The target was a Bacillales protein containing a cyanophage baseplate Pam3 plug gp18 domain, with the sequence: MHIEIIKEEIPYRFEMELAKELFTFEVHYNKRYDFFTIGIEKDGQVIVVGEKVVLDSPLFYALNDKRLPKVTITPKDNSGSETRITFENLGETVLLEIGGLL

The starting design was a 77-residue minibinder: MIEVKEFKYSIEITIPVKDEDEARELGDNQADILAEYGYPPKADALIYTTYDEEKGEAKIRQYFNPNDAGEEDEPLQ

Predicted starting complex, target first:
């Protein structure tokens, strides 16, 4: 299971239910440095404004905030050859994979 | 005032903001702000901006190696 990013619509916001909790995500792209960011809100409260999406790094894992999703969201390379996330490979060889509860 | 703190594995820039819209703008500019303070984004670095409504602050953080990111990091003072 993965989160689909619609690169042509960036920047955009969307809602998603994760582990029975509703979140609002906001997706941005930094052209100067070639990386995506994801912001997250819960119950009308901004928690993270923009976390850089980094290959193999679960989103928000460096933060200890009880409002964050209780599932993992990890950018994973499905090709075996990517070393970083780029505008071209996100949604192609690199997908945002949702893991189990925790 | 803008406060820059160095940690063992990261850099943190704290910026006063009046609301979440200002925090969002800082998040959109976080890479350029880091670069202005001498810490341009590394290709593999973890970068994020958080908003603390109670304190009226946004915090921009860059972990120079994502494998070093976690709950505990040591300030260098």
């Amino acid at each position: 299971m993965h989160i689909e990013i619609i690169k042509e619509e960036i920047p955009y916001r969307f809602e998603m239910e994760l582990a029975k909790e509703l979140f609002t995500f906001e997706v941005h792209y930094n052209k100067r440095y070639d990386f995506f960011t994801i912001g997250i809100e819960k119950d009308g409260q901004v928690i993270v404004v923009g976390e850089k999406v980094v290959l193999d790094s679960p989103l928000f894992y460096a933060l200890n905030d009880k409002r964050l999703p209780k599932v993992t969201i990890t950018p994973k390379d499905n090709s075996g050859s990517e070393t970083r996330i780029t505008f071209e490979n996100l949604g192609e060889t690199v997908l945002l994979e949702i893991g189990g509860l925790l | 005032m803008i406060e820059v703190k160095e940690f063992k594995y990261s850099i943190e820039i704290t910026i006063p903001v009046k609301d979440e819209d200002e925090a969002r703008e800082l998040g959109d500019n976080q890479a350029d702000i880091l670069a202005e303070y001498g810490y341009p984004p590394k290709a593999d670095a973890l970068i994020y901006t958080t908003y603390d409504e109670e304190k009226g602050e946004a915090k921009i953080r860059q972990y120079f190696n994502p494998n070093d990111a976690g709950e505990e990091d040591e300030p260098l003072q």

The site centred on target residues Val46 to Lys52, which the binder's third strand paired with through backbone hydrogen bonds. The binder's first helix lay against target Tyr33, Phe35 and nearby charged residues, while its loops reached target Lys52 and Tyr61. All structures and binding outcomes below came from prediction rather than measurement. Each step was compared with the reference, the best design up to that point.

## Step 1: R24M + Q30E

Binder Arg24 formed salt bridges with target Glu26 and Glu41 and packed on Val49, while binder Gln30 hydrogen-bonded to the backbone of target Gly50. The model indicated impaired binding, and the reference was kept. Methionine retained only the packing, and glutamate made just marginal contact. Losing polar bonds at both positions probably explained the decline.

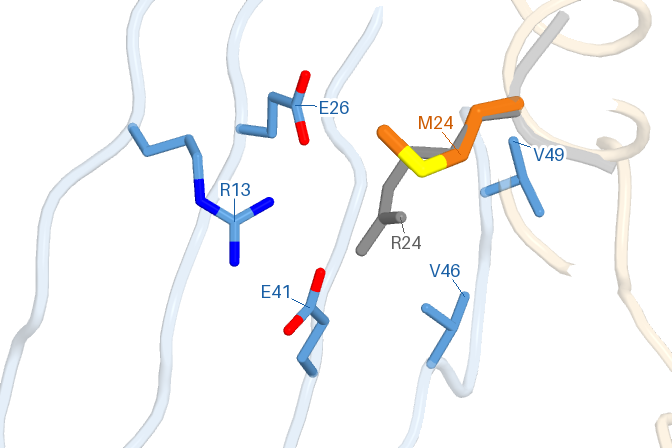
R24M beside target Arg13, Glu26, Glu41 and Val49, with the old side chain gray, the new one orange and target residues blue. Dashes in these pictures mark polar contacts in a single prediction; the text goes by what most predictions agree on, which may be fewer bonds.

## Step 2: A35L + N67I

Binder Ala35 and Asn67 only grazed target Tyr33 and Tyr61, respectively. This variant was predicted to bind about as strongly as the reference, which stayed. Both new side chains remained peripheral, so their hydrophobic surface apparently found little to bury.

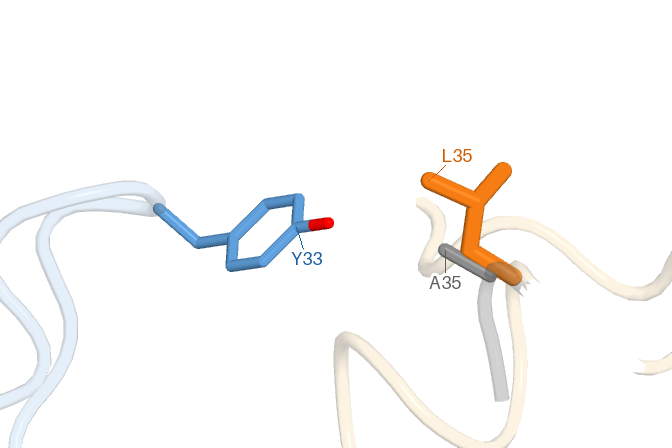
A35L beside target Tyr33.

## Step 3: R24N + L46F

Binder Arg24 bridged the two target glutamates, and binder Leu46, in a loop, packed on target Glu51 and Tyr61. Predicted binding was far looser, and the pair was dropped. Asparagine lost the salt bridges and scarcely reached target Val49, while phenylalanine lay on target Glu51 and Ala62. The shorter side chain at 24 was a plausible cause, though the added bulk at 46 may have contributed.

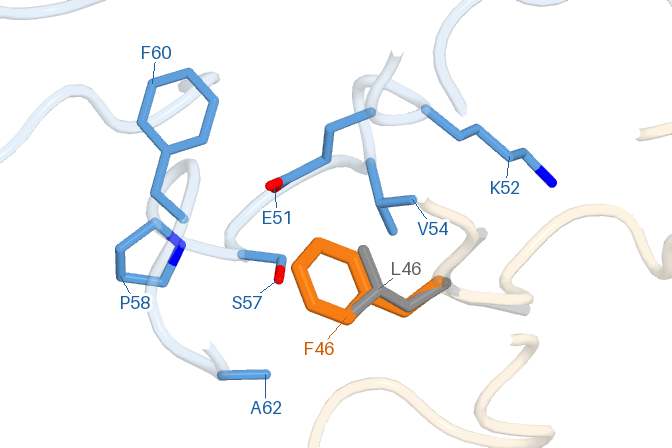
L46F among target Glu51, Val54, Phe60 and Ala62.

## Step 4: A23L + Y48A

Binder Ala23, in the first helix, lay at the edge of target Val49, and binder Tyr48, in the pairing strand, packed on target Glu51 and Leu63. The modelled interface was about as good as that of the reference, which stood. Leucine packed on target Val46 and Val49, whereas alanine gave up target Leu63. A gain may have offset a loss.

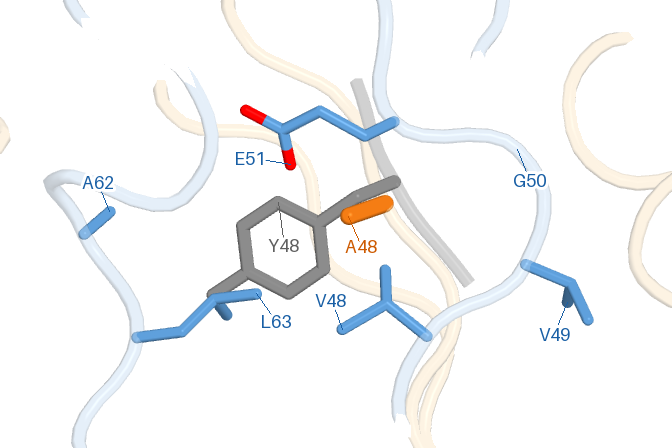
Y48A near target Glu51, Ala62 and Leu63.

## Step 5: P41L + I47H

Binder Pro41, in a loop, rested on target Tyr33, and binder Ile47 both packed and paired its backbone with target Lys52. The prediction showed impaired binding, so neither substitution was kept. Both new residues preserved these contacts and added target Phe35, leaving the decline unexplained. Losing proline's rigidity or partly burying a polar histidine could have been costly.

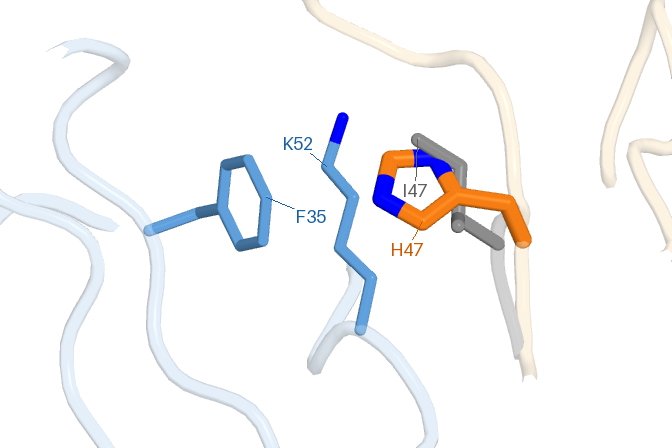
I47H beside target Phe35 and Lys52.

## Step 6: A35Y + E71D

Binder Ala35 skirted target Tyr33, and binder Glu71 had no lasting contact. The variant was expected to bind about as well as the reference and did not replace it. Tyrosine hardly engaged target Tyr33 and aspartate stayed clear, suggesting that both positions lay outside the working interface.

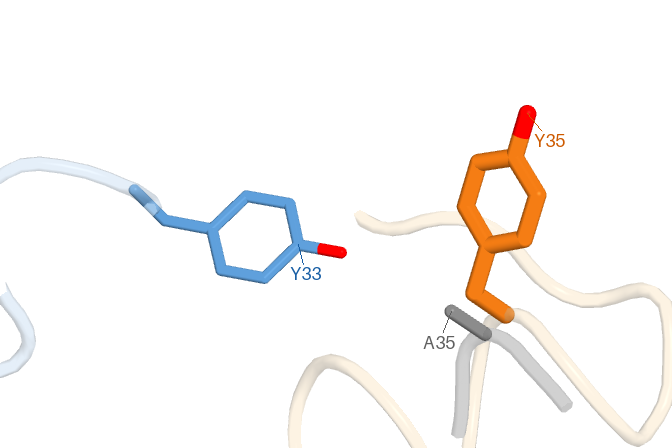
A35Y beside target Tyr33.

## Step 7: A23S + G70A

Binder Ala23 and Gly70 made only glancing contact with target Val49 and Ala62, respectively. Modelled binding was on par with the reference, which was retained. Serine remained marginal. Alanine packed on target Tyr61, but binder Leu46 lost that contact, so the exchange probably added little.

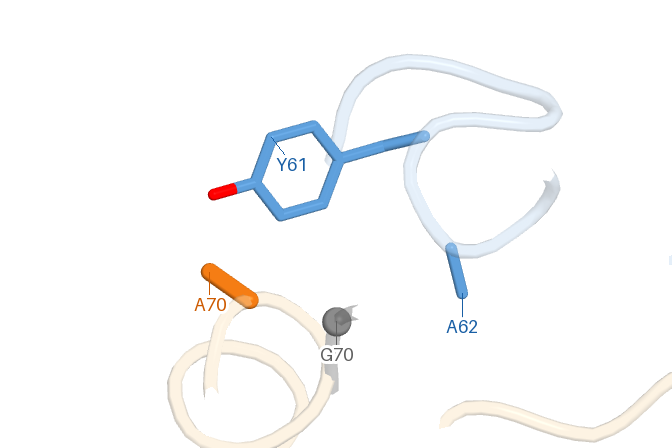
G70A near target Tyr61 and Ala62.

## Step 8: Q30F + N67R

Binder Gln30 bonded to the backbone of target Gly50, and binder Asn67 brushed target Tyr61. The predicted interface was worse, and the pair was discarded. The pose shifted, neither new residue held a contact, and binder Arg24 lost its salt bridge to target Glu41. Phenylalanine could not replace the amide's hydrogen bond, which may have helped position the helix.

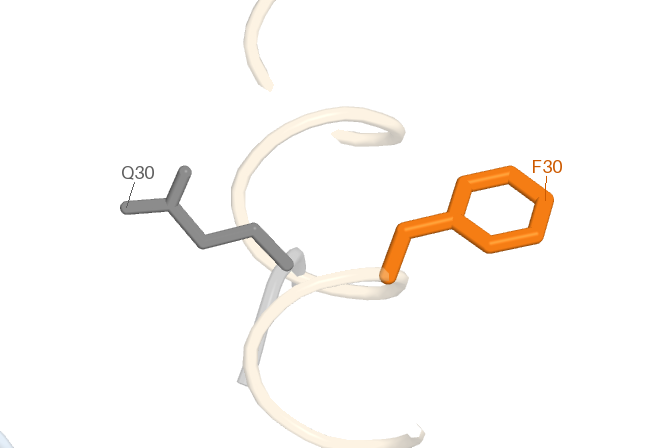
Q30F, with the old binder laid onto the new pose and no target residue close enough to draw.

## Step 9: R24Y + A43R

Binder Arg24 paired with target Glu26 and Glu41 but also sat near the like-charged target Arg13. Binder Ala43, in a loop, made a backbone hydrogen bond to target Lys52. The model indicated improved binding, and this variant became the reference.

Tyrosine packed on target Glu26, Val46 and Val49 and hydrogen-bonded to Glu41. Unlike methionine or asparagine, it thus combined packing with a polar bond, and it also removed the likely repulsion from target Arg13. The new arginine kept the backbone bond, hydrogen-bonded to target Thr83 and packed on Arg84 despite their like charges. Either substitution could have supplied the gain.

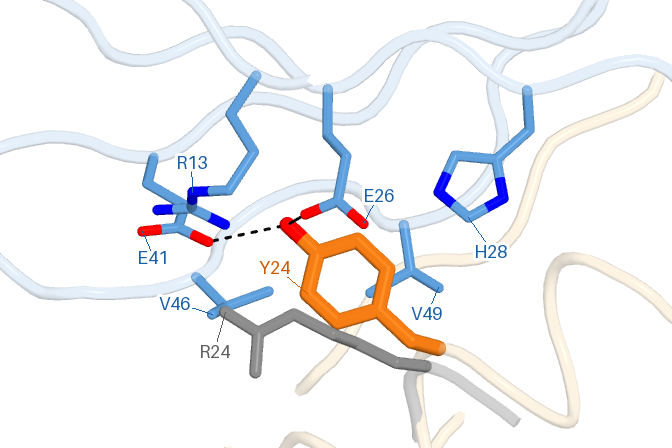
R24Y among target Arg13, Glu26, Glu41, Val46 and Val49.

## Step 10: E20F + G70M

Binder Glu20, in the first helix, packed on target Val46, and binder Gly70 grazed target Ala62. This variant was predicted to bind more weakly and was set aside. Phenylalanine still touched target Val46 and methionine reached Tyr61, but binder Tyr51 lost its backbone bond to target Ile47. The larger side chains may have disturbed the end of the strand pairing.

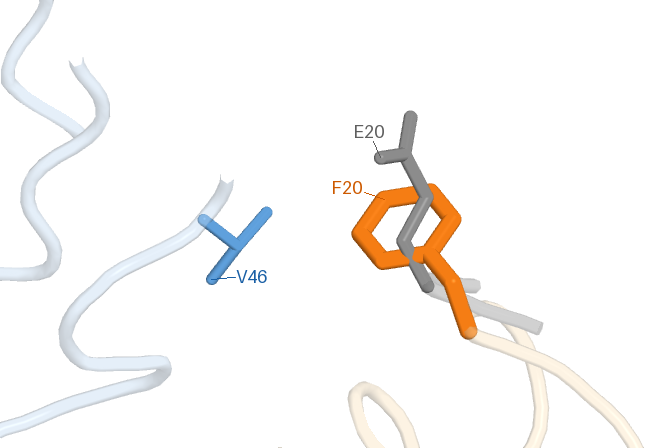
E20F beside target Val46.

## Step 11: A45I + Y48L

Binder Ala45 bonded through its loop backbone to target Lys52, and binder Tyr48 packed on target Glu51 and Leu63. Expected binding was level with the reference, which stayed. Isoleucine kept the backbone bond, and leucine covered target Val48, Glu51 and Leu63. An aliphatic side chain therefore seemed adequate at 48.

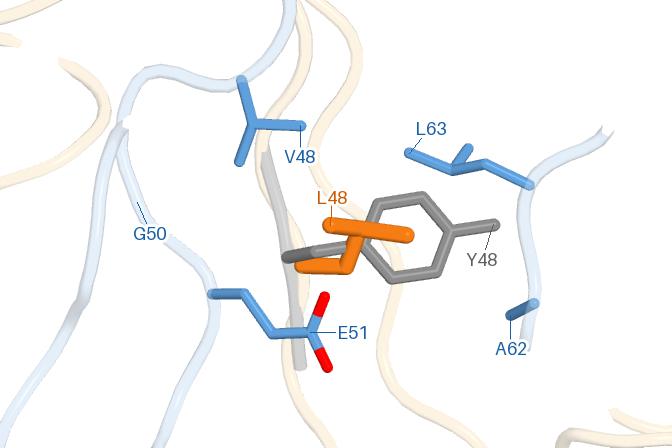
Y48L near target Val48, Glu51 and Leu63.

## Step 12: A31Y + P41W

Binder Ala31, in the first helix, packed on target Tyr33 and Phe35, and binder Pro41 on the same tyrosine. The computed interface was poorer, and the reference stood. The new rings touched the same partners, so the contacts offered no clear explanation. Two large aromatics may have crowded a patch that compact residues already filled.

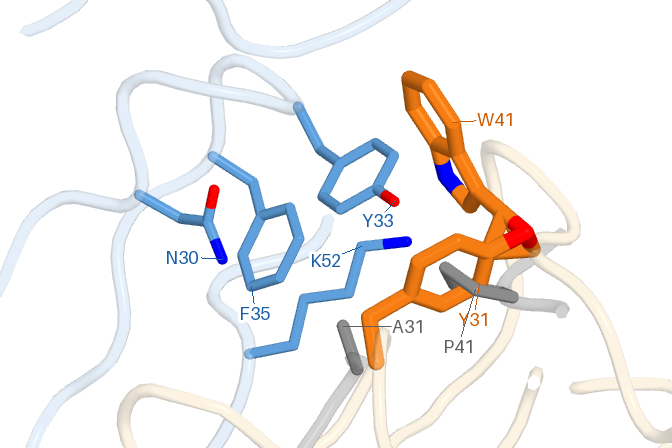
A31Y + P41W beside target Tyr33 and Phe35.

## Step 13: Q30Y + D44P

Binder Gln30 held the backbone of target Gly50, while binder Asp44 lightly touched target Lys52, Val54 and Thr83. The prediction showed severely impaired binding, and the pair was rejected. The complex could not be placed reliably, so new contacts could not be read. Tyrosine may have been too bulky at 30, or proline may have distorted the loop holding target Lys52.

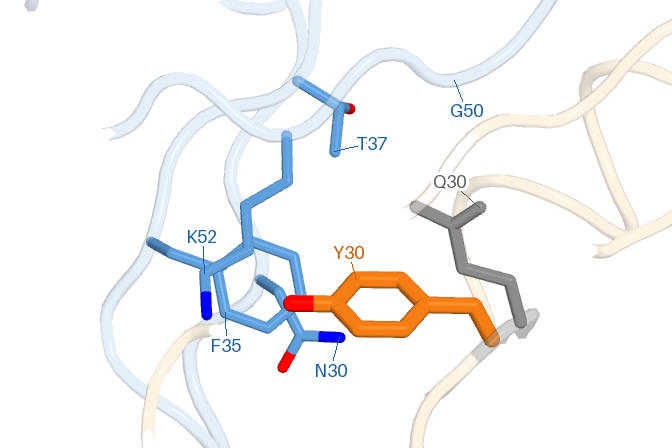
Q30Y laid onto the earlier design's pose, near target Phe35, Thr37, Gly50 and Lys52.

## Step 14: L46K + A58V

Binder Leu46 packed on target Tyr61, and binder Ala58, in the fourth strand, had no stable contact. This variant was predicted to bind more strongly and became the reference.

Lysine formed a salt bridge with target Glu51, hydrogen-bonded to the backbone of Lys52 and packed on Val54 and Ser57. Binder Tyr48 also gained contacts with target Phe60 and Ala62. A long, positive side chain appeared to suit this partly acidic surface. Valine stayed off the target, making lysine the likelier contributor, although it was not tested alone.

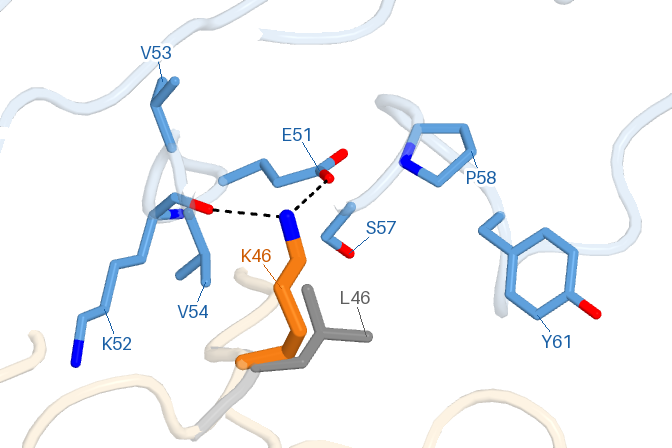
L46K among target Glu51, Lys52, Val54, Ser57 and Tyr61.

## Step 15: Y48I + P66A

Binder Tyr48 now packed on target Glu51, Phe60, Ala62 and Leu63 and hydrogen-bonded to the Ala62 backbone, while binder Pro66 had no persistent contact. Predicted binding was comparable, and the reference was kept. Isoleucine retained only target Glu51 and Leu63, and alanine reached target Val54. Tyrosine's extra contacts seemed dispensable or readily offset.

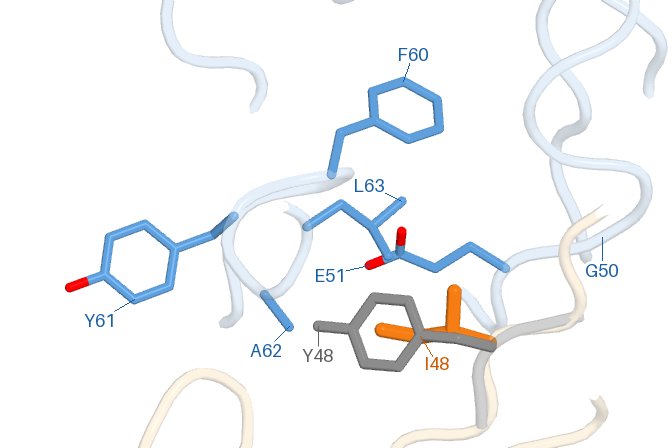
Y48I near target Glu51, Phe60, Ala62 and Leu63.

## Step 16: Y48I + T49I

Binder Tyr48 again covered the patch around target Leu63, and binder Thr49 packed and paired its backbone with target Val49 and Gly50. The modelled interface was far worse, and the variant was dropped. Binder Ile49 kept threonine's contacts, but binder Pro41 lost target Tyr33 and Phe35. Since Y48I had been tolerated in step 15, T49I was the probable cause, perhaps through added bulk or the loss of its hydroxyl.

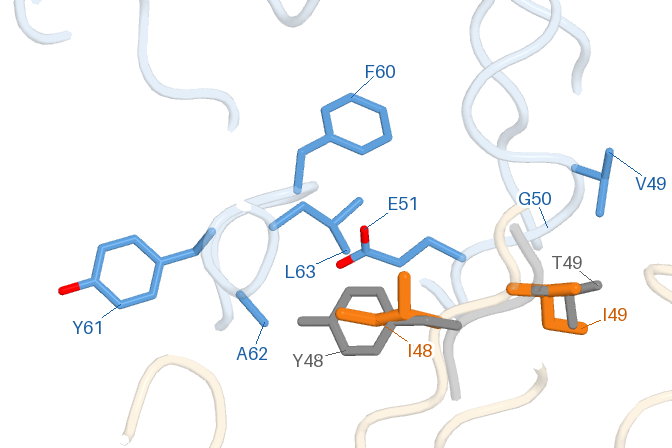
Y48I + T49I near target Val49, Gly50, Glu51 and Leu63.

## Step 17: D44E + A45S

Binder Asp44 skimmed target Lys52, Val54, Thr83 and Arg84, and binder Ala45 bonded through its backbone to target Lys52. The model indicated essentially unaltered binding, so the reference remained. Glutamate stayed peripheral, and serine added a hydrogen bond to target Lys52. Binder Arg43 lost its bond to target Thr83, so small changes may have cancelled.

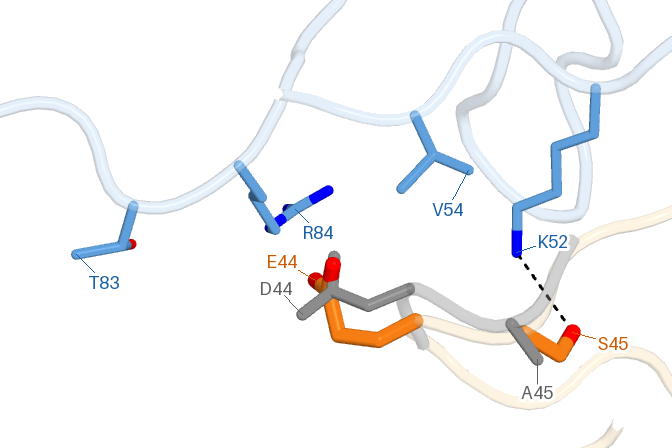
D44E + A45S near target Lys52, Val54, Thr83 and Arg84.

## Step 18: I47D + Y51L

In the pairing strand, binder Ile47 packed on target Lys52 and binder Tyr51 on target Val46, with backbone bonds to target Lys52 and Ile47, respectively. This variant was predicted to bind far more weakly and was rejected. Those contacts survived, but aspartate formed no salt bridge with the lysine. An unpaired charge near target Phe35 was a plausible penalty, although the lost ring at 51 may also have mattered.

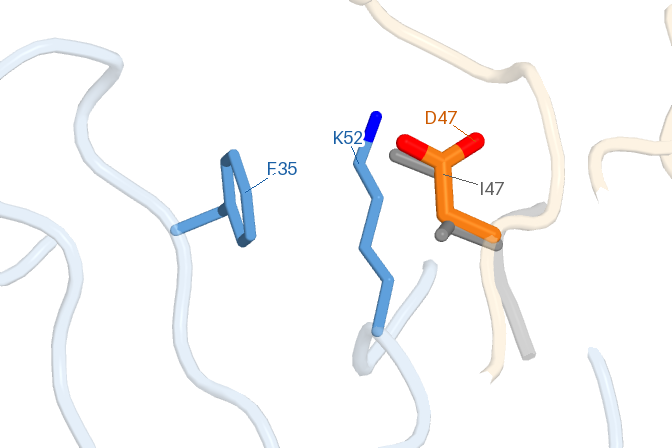
I47D beside target Phe35 and Lys52.

## The final design

The best design overall came from step 14 and carried R24Y + A43R + L46K + A58V. It was predicted to bind far better than the starting design, with a confidently modelled interface.

Its sequence was: MIEVKEFKYSIEITIPVKDEDEAYELGDNQADILAEYGYPPKRDAKIYTTYDEEKGEVKIRQYFNPNDAGEEDEPLQ

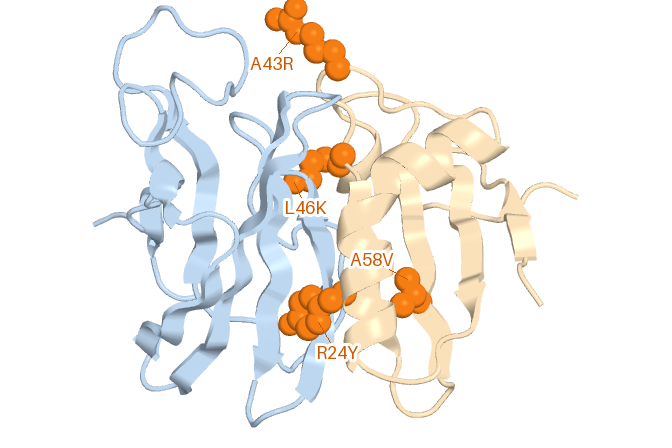
The final complex, with the target pale blue, the binder pale orange and the side chains that differ from the start as orange spheres.

The predictions favored a binder that paired its strand, residues 47 to 51, with target Ile47 to Lys52, using hydrophobic isoleucine at 47, small threonine at 49 and tyrosine at 51. On the helix, they favored a side chain at 24 that could both pack on target Val46 and Val49 and bond to Glu41, along with glutamine at 30 for the target Gly50 backbone. Compact residues at binder positions 31 and 41 suited target Tyr33 and Phe35. In the loop, the preferred design had lysine at 46 facing target Glu51 and arginine at 43 reaching target Thr83.

Binder positions 23, 35, 45 and 48 tolerated varied side chains. Because substitutions came in pairs, individual preferences remained inferences, but the predictions argued against replacing Gln30, enlarging positions 31, 41 or 49, placing proline at 44, or putting a polar or acidic residue at 47.